Scientist: The target is the 16S rRNA aminocarboxypropyltransferase from Nitrososphaerota, possibly one domain of it: MMNIQVVMMKQDDPRKCSAAKLVKFGLAKSVKKTTSRTLVLDPFSKKTLLKSDKKLASSVTGIDCSWNLATTAFKKTFSGIPRKLPPLLAGNPVNYSKLNKLTTVEALAAAVYILGDSDMATTLLDKFKWGHTFFALNKNILQDYSKAESESDIIEICQEYRLFV

The starting design is a 74-residue minibinder: MSERKLALEELLAEVVWAKYGERKSVKSEVEKVEKYIDDPELKELLKNFGKGSEEDFQKLADKIAEKIFKKIEQ

Predicted starting complex, target first:
């Protein structure tokens, strides 16, 4: 079981609501710093999250900041192991059907799903009325991503779904 | 989760992914939701699914998502 952490950058950002809600319900821990034992969801990482990464860390950390500030937020290094998510469609009402425009809860749910904890992914998304829509849009591709053993497998999956990587 | 919401989400997924892949028939998905839809514009867009432009796909996706996210999505 992978612990879930969030770094909340205290931005005036609709995505703050999803991270704060997870902390309120005790599903994620708010932290100010990361440690070496966490997978950091970093959209600028060159390495894509794989199921095998679960052995590298005891937690997954999402960085909750606005899109406007994402580049600045990730210029500061976070301790741990940076990974990006493979391409996924947003299910939230603001960005539904847009590629990679995920809320913090969507990013965390996708990560734990890929790492092999589909029950936790469901639990996270169930806190949001729109959360099941994310799973409905990405169910098949998430199942394939969770079986990927390498970056080349991720590329092959994206080609099969006709996504640009 | 309601049967209505699940059926609408299945249709939405097929419509959204058609943008990237082969435009296959959504007839079975439409049949599952048909009794929940009273929007004439949505019905017309669904009849022309495989023939539309990218803008028509987005309009169709928007109208389905509206049914999922609004009060009627109960």
């Amino acid at each position: 079981m992978m612990n879930i952490q969030v770094v909340m950058m205290k931005q005036d950002d609709p995505r703050k609501c999803s991270a704060a809600k997870l902390v309120k319900f005790g599903l994620a821990k708010s932290v100010k710093k990361t440690t070496s034992r966490t997978l950091v969801l970093d959209p600028f990482s060159k390495k894509t999250l794989l199921k095998s990464d679960k052995k590298l860390a005891s937690s997954v950390t999402g960085i909750d900041c606005s899109w406007n500030l994402a580049t600045t937020a990730f210029k500061k290094t976070f301790s741990g192991i940076p990974r990006k998510l493979p391409p996924l469609l947003a299910g939230n009402p603001v960005n539904y059907s847009k590629l990679n425009k995920l809320t913090t809860v969507e990013a965390l749910a996708a990560a734990v799903y890929i790492l092999g904890d589909s029950d936790m992914a469901t639990t996270l998304l169930d806190k949001f009325k729109w959360g099941h829509t994310f799973f409905a849009l990405n169910k098949n591709i998430l199942q394939d991503y969770s079986k990927a053993e390498s970056e080349s497998d991720i590329i092959e999956i994206c080609q099969e779904y006709r996504l640009f990587v | 989760m309601s049967e209505r919401k699940l059926a609408l989400e299945e249709l939405l997924a097929e419509v959204v992914w058609a943008k990237y892949g082969e435009r296959k028939s959504v007839k079975s998905e439409v049949e599952k939701v048909e009794k929940y839809i009273d929007d004439p514009e949505l019905k017309e867009l669904l009849k022309n699914f495989g023939k539309g432009s990218e803008e028509d796909f987005q309009k169709l996706a928007d109208k389905i998502a509206e049914k999922i996210f609004k009060k009627i999505e109960q």

Where do they meet?

Colleague: Binder helix 1 lies along target H132, T133, A136 and L137, reaching toward L89, Y161 and L163. Binder helix 4 covers target P93 and Y96. The structures are modeled, so every binding effect is a prediction rather than a measurement.

Scientist: With the starting design as the baseline, assess whether W17K+L42I damages binding.

Colleague: It does; predicted binding suffers, and no reliable pose emerges. Binder W17 nestles among target L89, I141, Y161 and L163 and hydrogen-bonds to the L137 backbone. Lysine probably fills that hydrophobic patch poorly, though L42I, away from the interface in helix 3, could contribute.

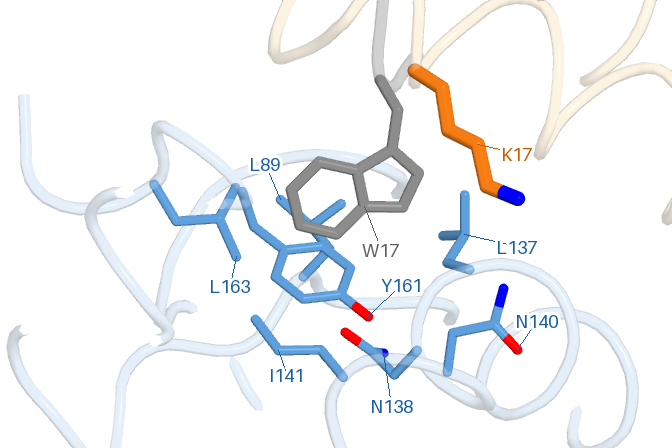
W17K near target L89, L137, I141, Y161 and L163, with the old side chain gray, the new one orange and target residues blue. Throughout, dashed lines are the polar contacts of just the one model drawn; the text counts only contacts that most of the models share.

Scientist: Does M1H+A13L bind less or more avidly than the baseline?

Colleague: Far less avidly, by prediction, with no dependable pose. Binder M1 touches target H132, and A13 sits against target L137. Leucine may crowd a spot that suits alanine, but the replacements can't be separated.

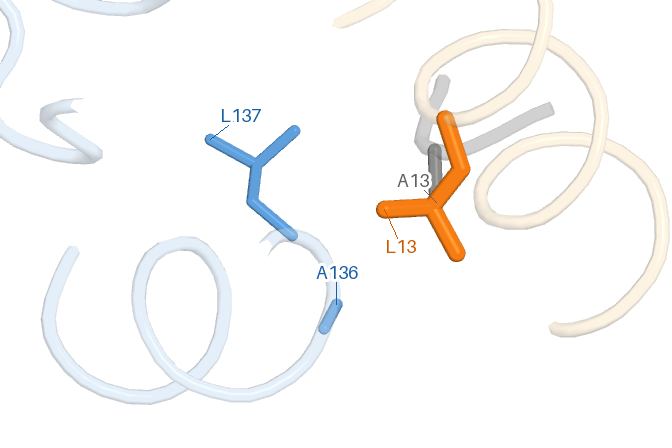
A13L beside target A136 and L137.

Scientist: What would you expect E9N+V16Y to do to binding?

Colleague: Probably weaken it greatly; the pose becomes uncertain. Binder E9 hydrogen-bonds to target H132 and T133, while V16 fits against target S97 and L137. Asparagine has less reach and tyrosine much more bulk, and either could matter.

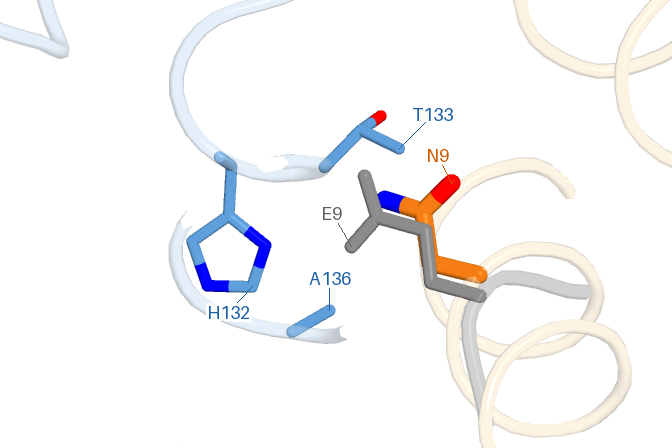
E9N, overlaid on the baseline pose, near target H132, T133 and A136.

Scientist: How does E22G+A65I look for binding?

Colleague: Very promising: predicted binding improves greatly, making this the baseline. In helix 4, I65 meets target Y96 as alanine did, plausibly covering more of the ring. Glycine gives up loop residue E22's glancing contact with target R162. Binder D62 loses its hydrogen bond to Y96, and F69 its contact with target W130, so contacts alone don't explain the gain.

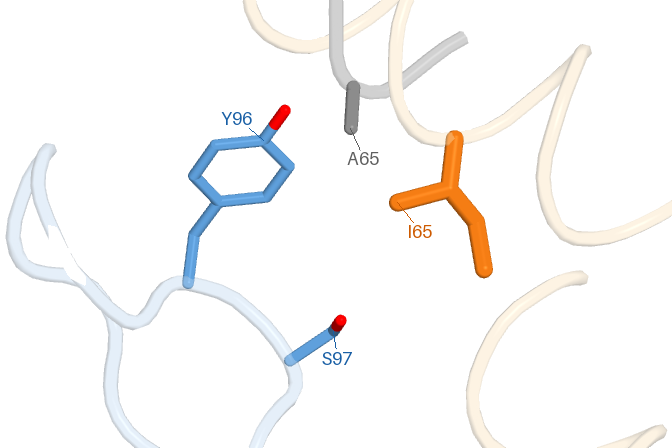
A65I beside target Y96 and S97, with the old binder overlaid on the new pose.

Scientist: Assess whether A13V hurts binding.

Colleague: It does; modeled binding weakens. Valine adds target A136 to alanine's L137 contact, but binder K5 loses its hydrogen bond to the target K129 backbone, E9 its packing on T133, and L12 its contact with L137. The branched side chain may nudge helix 1 here.

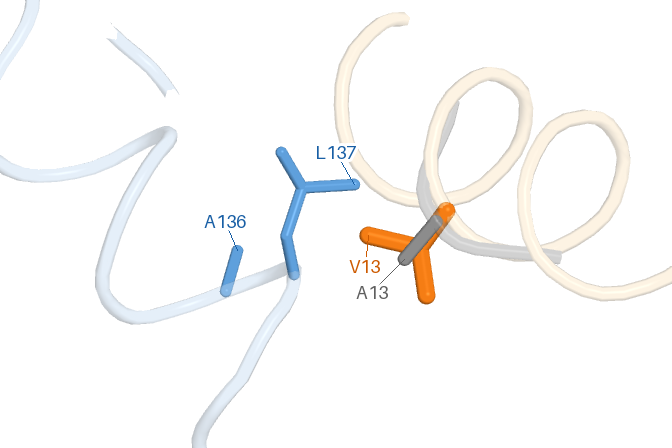
A13V against target A136 and L137.

Scientist: Is F69I a less or more avid binder?

Colleague: Much less avid in the prediction, which finds no convincing pose. F69, in helix 4, rests against target P93, Y96 and T133. A flat ring suits proline and tyrosine surfaces, and shorter, branched isoleucine presumably can't match that fit.

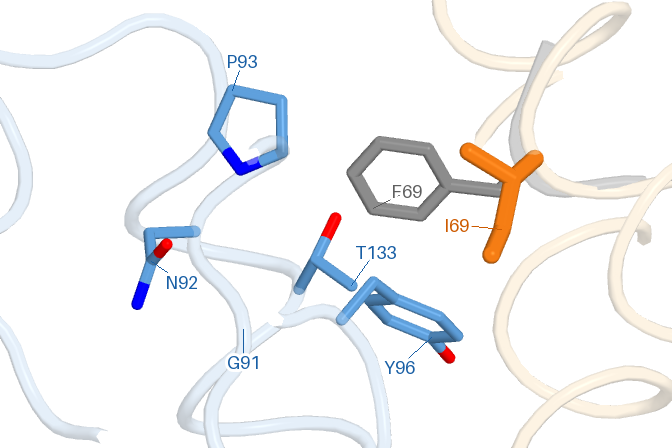
F69I near target P93, Y96 and T133.

Scientist: What should L12F do to binding strength, if anything?

Colleague: Probably strengthen it, so it joins the baseline. In helix 1, leucine touches only target L137, whereas phenylalanine reaches Y96 and T133 too. Binder I65 gains target S97, while F69 gives up T133. The larger ring seems to bridge the patches beneath the binder's contacting helices.

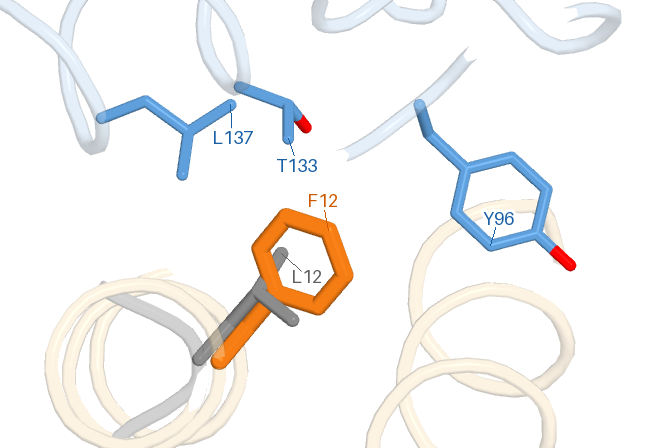
L12F among target Y96, T133 and L137.

Scientist: How does W17R+G21N look?

Colleague: Poor; predicted binding deteriorates. Arginine hydrogen-bonds to the backbone of target A136 and L137 but loses tryptophan's packing on L89, I141, Y161 and L163. Binder N21 keeps glycine's backbone bond to target R162 and adds side-chain contact. These additions apparently don't repay the lost hydrophobic burial.

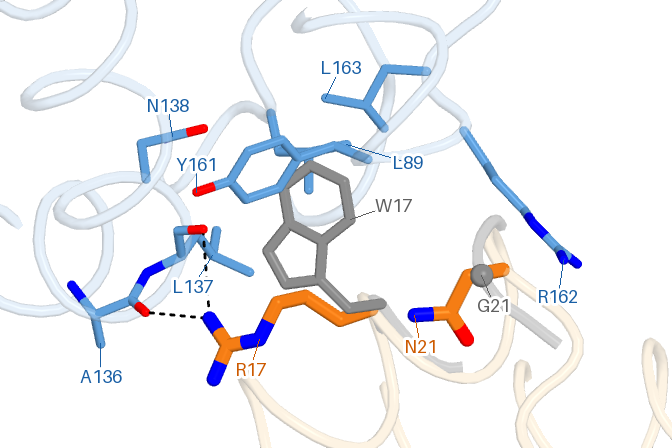
W17R and G21N near target L89, A136, L137, Y161, R162 and L163.

Scientist: Assess whether A13I+G22W+I72Q damages binding.

Colleague: It does, severely, in the model, leaving no trustworthy pose. Binder A13 lies against target L137, while G22 and I72 only graze target R162 and T133, respectively. Crowding at 13 or lost loop flexibility at 22 is plausible, but neither is isolated.

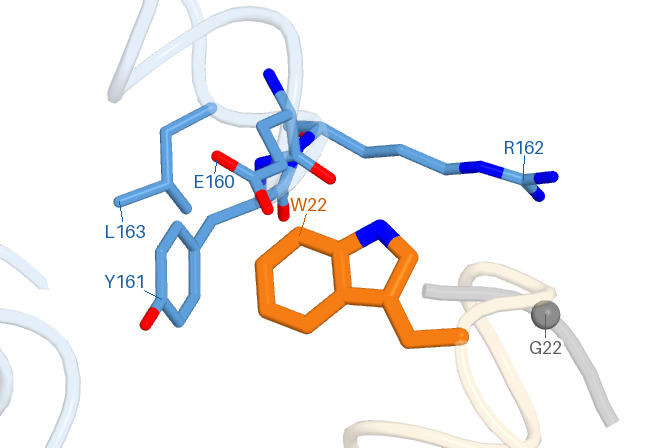
G22W, overlaid on the baseline pose, near target Y161, R162 and L163.

Scientist: Would E9A+V16I bind less or more avidly?

Colleague: Less avidly, as computed. Alanine loses E9's hydrogen bonds to target H132 and T133, and only brushes H132 and A136. I16 keeps valine's partners, target S97 and L137. Other contacts shift both ways, so the lost hydrogen bonds are a likely but unproven cause.

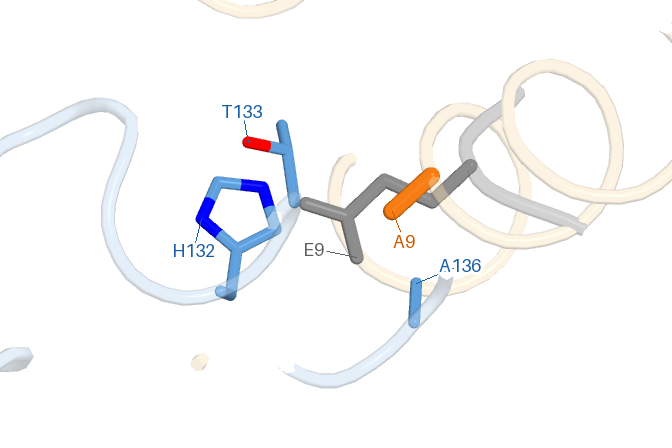
E9A beside target H132, T133 and A136.

Scientist: What do you expect from K5Y+V16S+Q74G?

Colleague: Probably much weaker binding, with no reliable pose. Binder K5 hydrogen-bonds to the target K129 backbone, and terminal Q74 skims that residue. Serine at 16 would also offer target L137 less nonpolar surface than valine. The blame can't be divided.

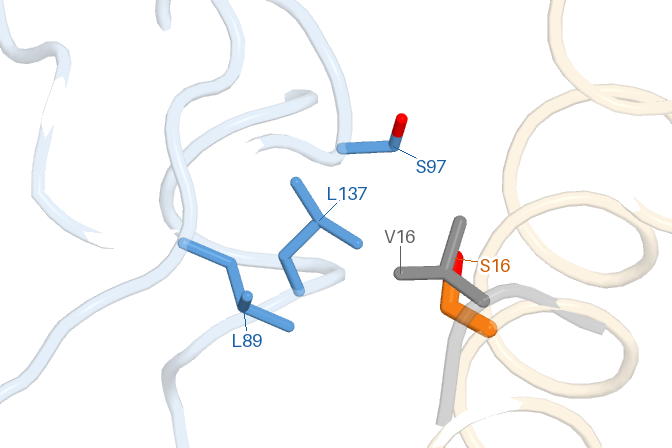
V16S, overlaid on the baseline pose, near target L89, S97 and L137.

Scientist: How does E9T look for binding?

Colleague: Unremarkable, with predicted binding about unchanged, so the baseline stays. Threonine still hydrogen-bonds to and touches target H132, but drops T133 and A136, while binder K5 gains contact with H132. Glutamate's charge and wider network seem dispensable here.

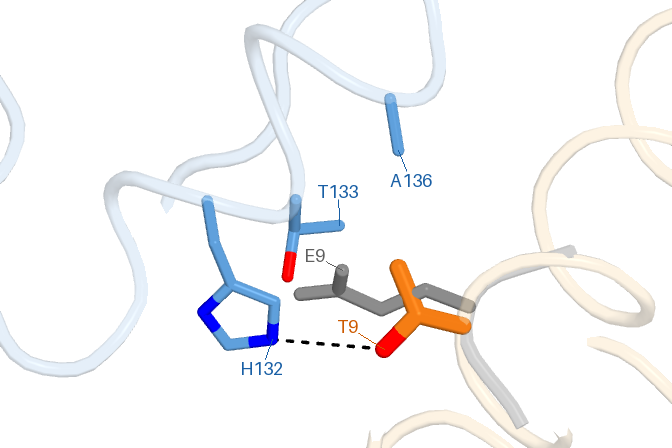
E9T near target H132, T133 and A136.

Scientist: Assess whether K5F+I65L impairs binding.

Colleague: It does; predicted binding falls sharply and the pose is unresolved. Phenylalanine can't make K5's side-chain hydrogen bond to target K129, and leucine branches differently from I65, which fits against target Y96 and S97. Either could be responsible.

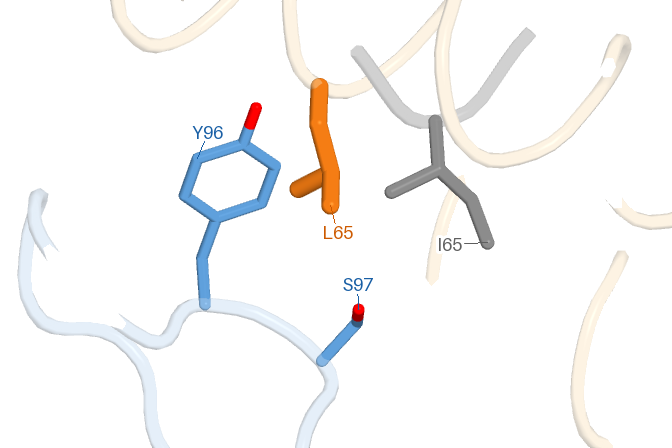
I65L, overlaid on the baseline pose, beside target Y96 and S97.

Scientist: Does V16I+Y20E bind less or more avidly?

Colleague: Far less avidly, the model suggests, without settling on a pose. Binder V16 meets target S97 and L137, and Y20 now rests on target L89 and L163. Glutamate would put a charge against those leucines. That is my suspect, although V16I also appears in an earlier weakened candidate.

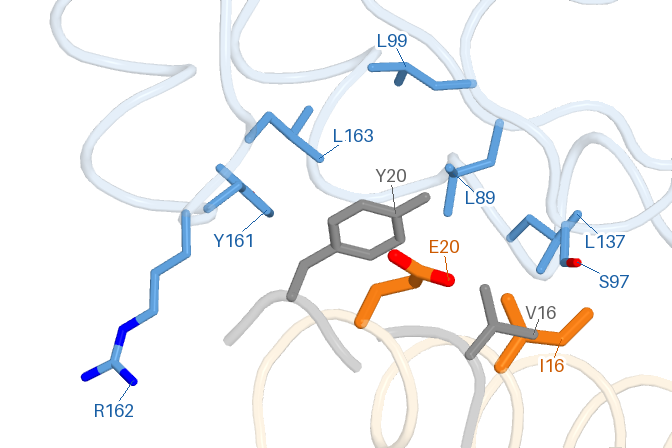
Y20E and V16I near target L89, S97, L137 and L163.

Scientist: What would you expect F69Y+E73M to do?

Colleague: Probably strengthen binding, and both enter the baseline. Y69 keeps the ring against target P93 and Y96, and adds contact with G91 and a hydrogen bond to its backbone. M73, also in helix 4, retains the backbone bond to target K129 and adds packing on K129 and W130, which suits its flexible nonpolar chain. Either or both may help.

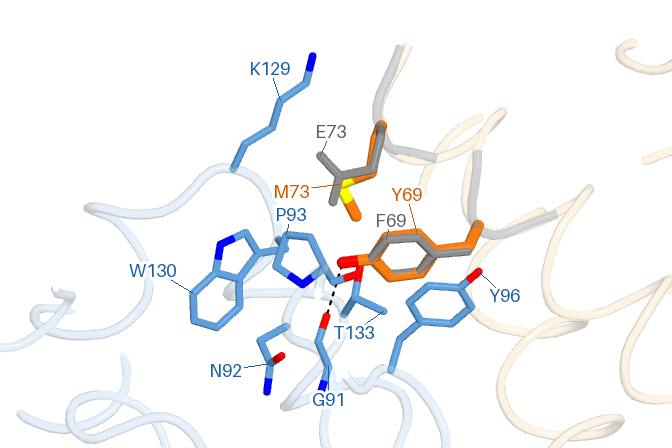
F69Y and E73M among target G91, P93, Y96, K129 and W130.

Scientist: How does A13V+E14A look?

Colleague: Neutral, with modeled binding about the same, so neither is kept. Valine again adds target A136 to L137, while binder K5 loses its bond to K129, E9 its packing on T133, and W17 its contact with I141. Binder position 14 makes no lasting contact either way. The contacts don't explain why valine appears tolerated now.

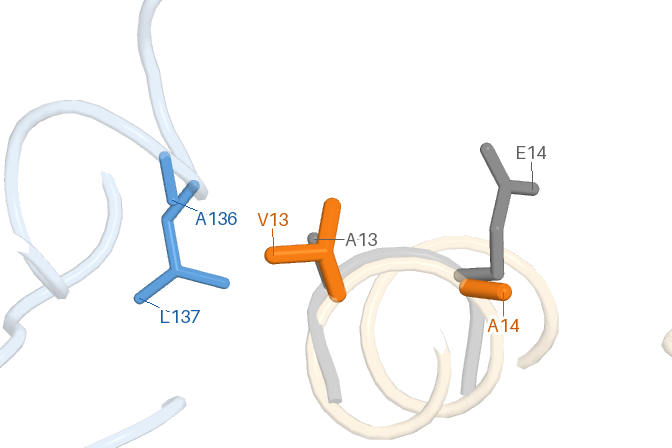
A13V, from A13V+E14A, beside target A136 and L137.

Scientist: Assess whether K5Q+S53T+Q74E damages binding.

Colleague: It does; predicted binding suffers. Binder Q5 loses the bond to target K129, and position 53 stays off the interface. E74 moves onto target P93, while binder Y69 trades G91 and P93 for W130, and D62 regains target Y96. Dislodging Y69 may be the cost.

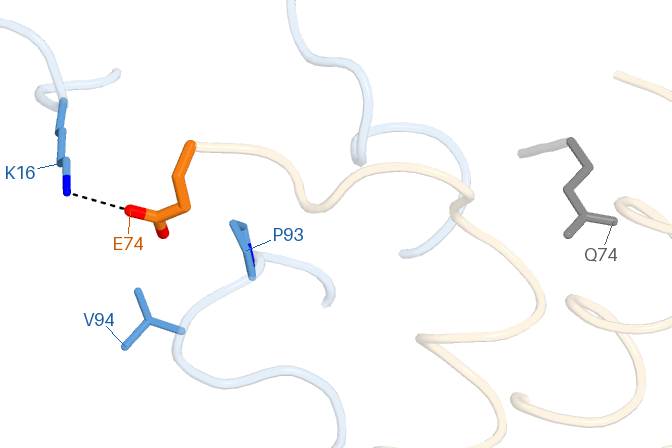
Q74E near target K16, P93 and V94, with the old binder overlaid on the new pose.

Scientist: Is E9L+F12N less or more avid than the baseline?

Colleague: Less avid, by prediction. Leucine keeps E9's packing on target H132, T133 and A136 without its hydrogen bonds. N12 hydrogen-bonds to target Y96 but gives up the ring's packing on Y96, T133 and L137. Binder Y69 also loses target G91. The new polar bond apparently can't offset these losses.

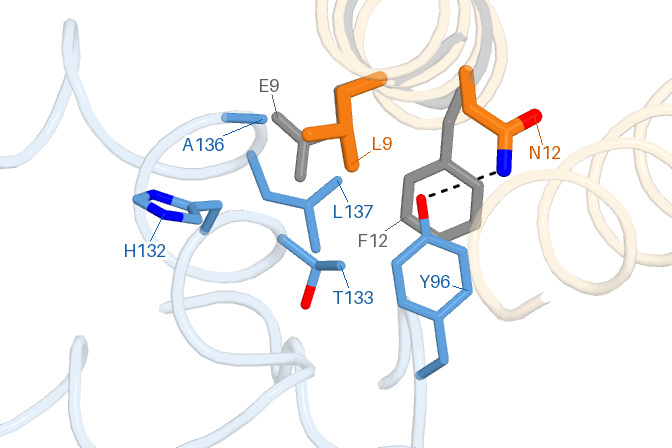
E9L and F12N near target Y96, H132, T133, A136 and L137.

Scientist: What would you expect L6K+A13V+Y20I to do to binding?

Colleague: Probably strengthen it, so all are carried forward. Binder K6 drops leucine's faint contact with target H132, V13 touches target A136 and L137, and I20 keeps target L89 but releases L163. The K5, E9 and W17 losses seen with A13V+E14A recur. Contacts don't explain the gain, and no single replacement can claim it.

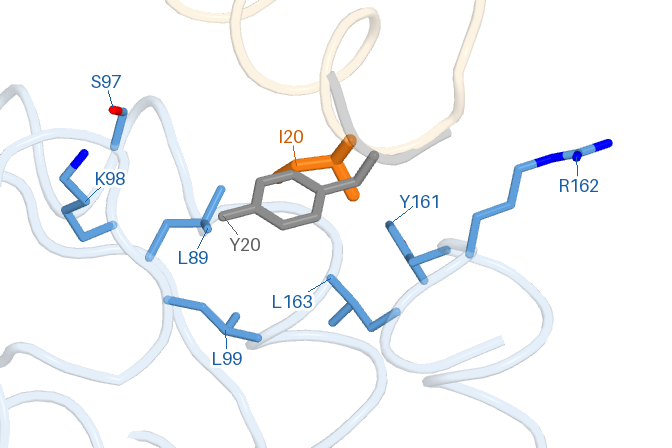
Y20I near target L89, Y161, R162 and L163.

Scientist: Which design is best overall?

Colleague: That candidate, carrying L6K+L12F+A13V+Y20I+E22G+A65I+F69Y+E73M. It has a confidently modeled interface and is predicted to bind far better than the starting design: MSERKKALEELFVEVVWAKIGGRKSVKSEVEKVEKYIDDPELKELLKNFGKGSEEDFQKLADKIIEKIYKKIMQ

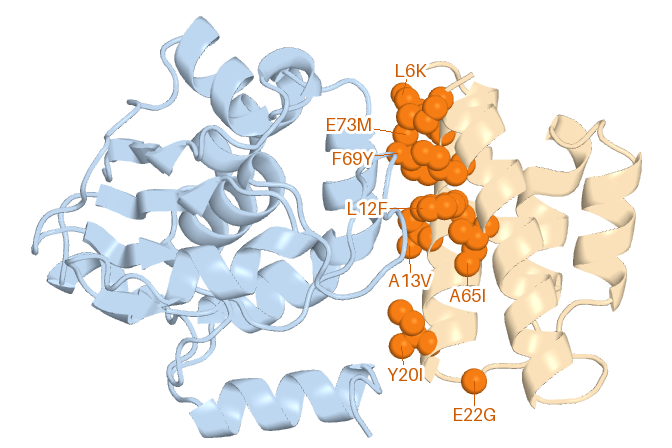
The final complex, with the target pale blue, the binder pale orange and side chains that differ from the start as orange spheres.

Scientist: So what does this target want from a binder?

Colleague: The predictions favor a largely hydrophobic face with well-placed rings. The clearest evidence is for phenylalanine at binder position 12, spanning target Y96, T133 and L137, and an aromatic at 69 against target P93 and Y96, where tyrosine can also bond to the G91 backbone. At binder position 9, glutamate or threonine supplies a hydrogen bond to target H132.

Evidence from combined replacements favors binder W17 against target L89, Y161 and L163, V16 against L137, I20 against L89, I65 against Y96 and M73 against W130. Binder position 13 seems to need something small, with valine's value depending on the rest of the design.

The predictions argue against swapping the ring at 69 for isoleucine and, less directly, against charges at 17 or 20, small polar residues at 12 or 16, and anything larger than valine at 13 or 16. An added hydrogen bond is a doubtful trade when it costs hydrophobic packing.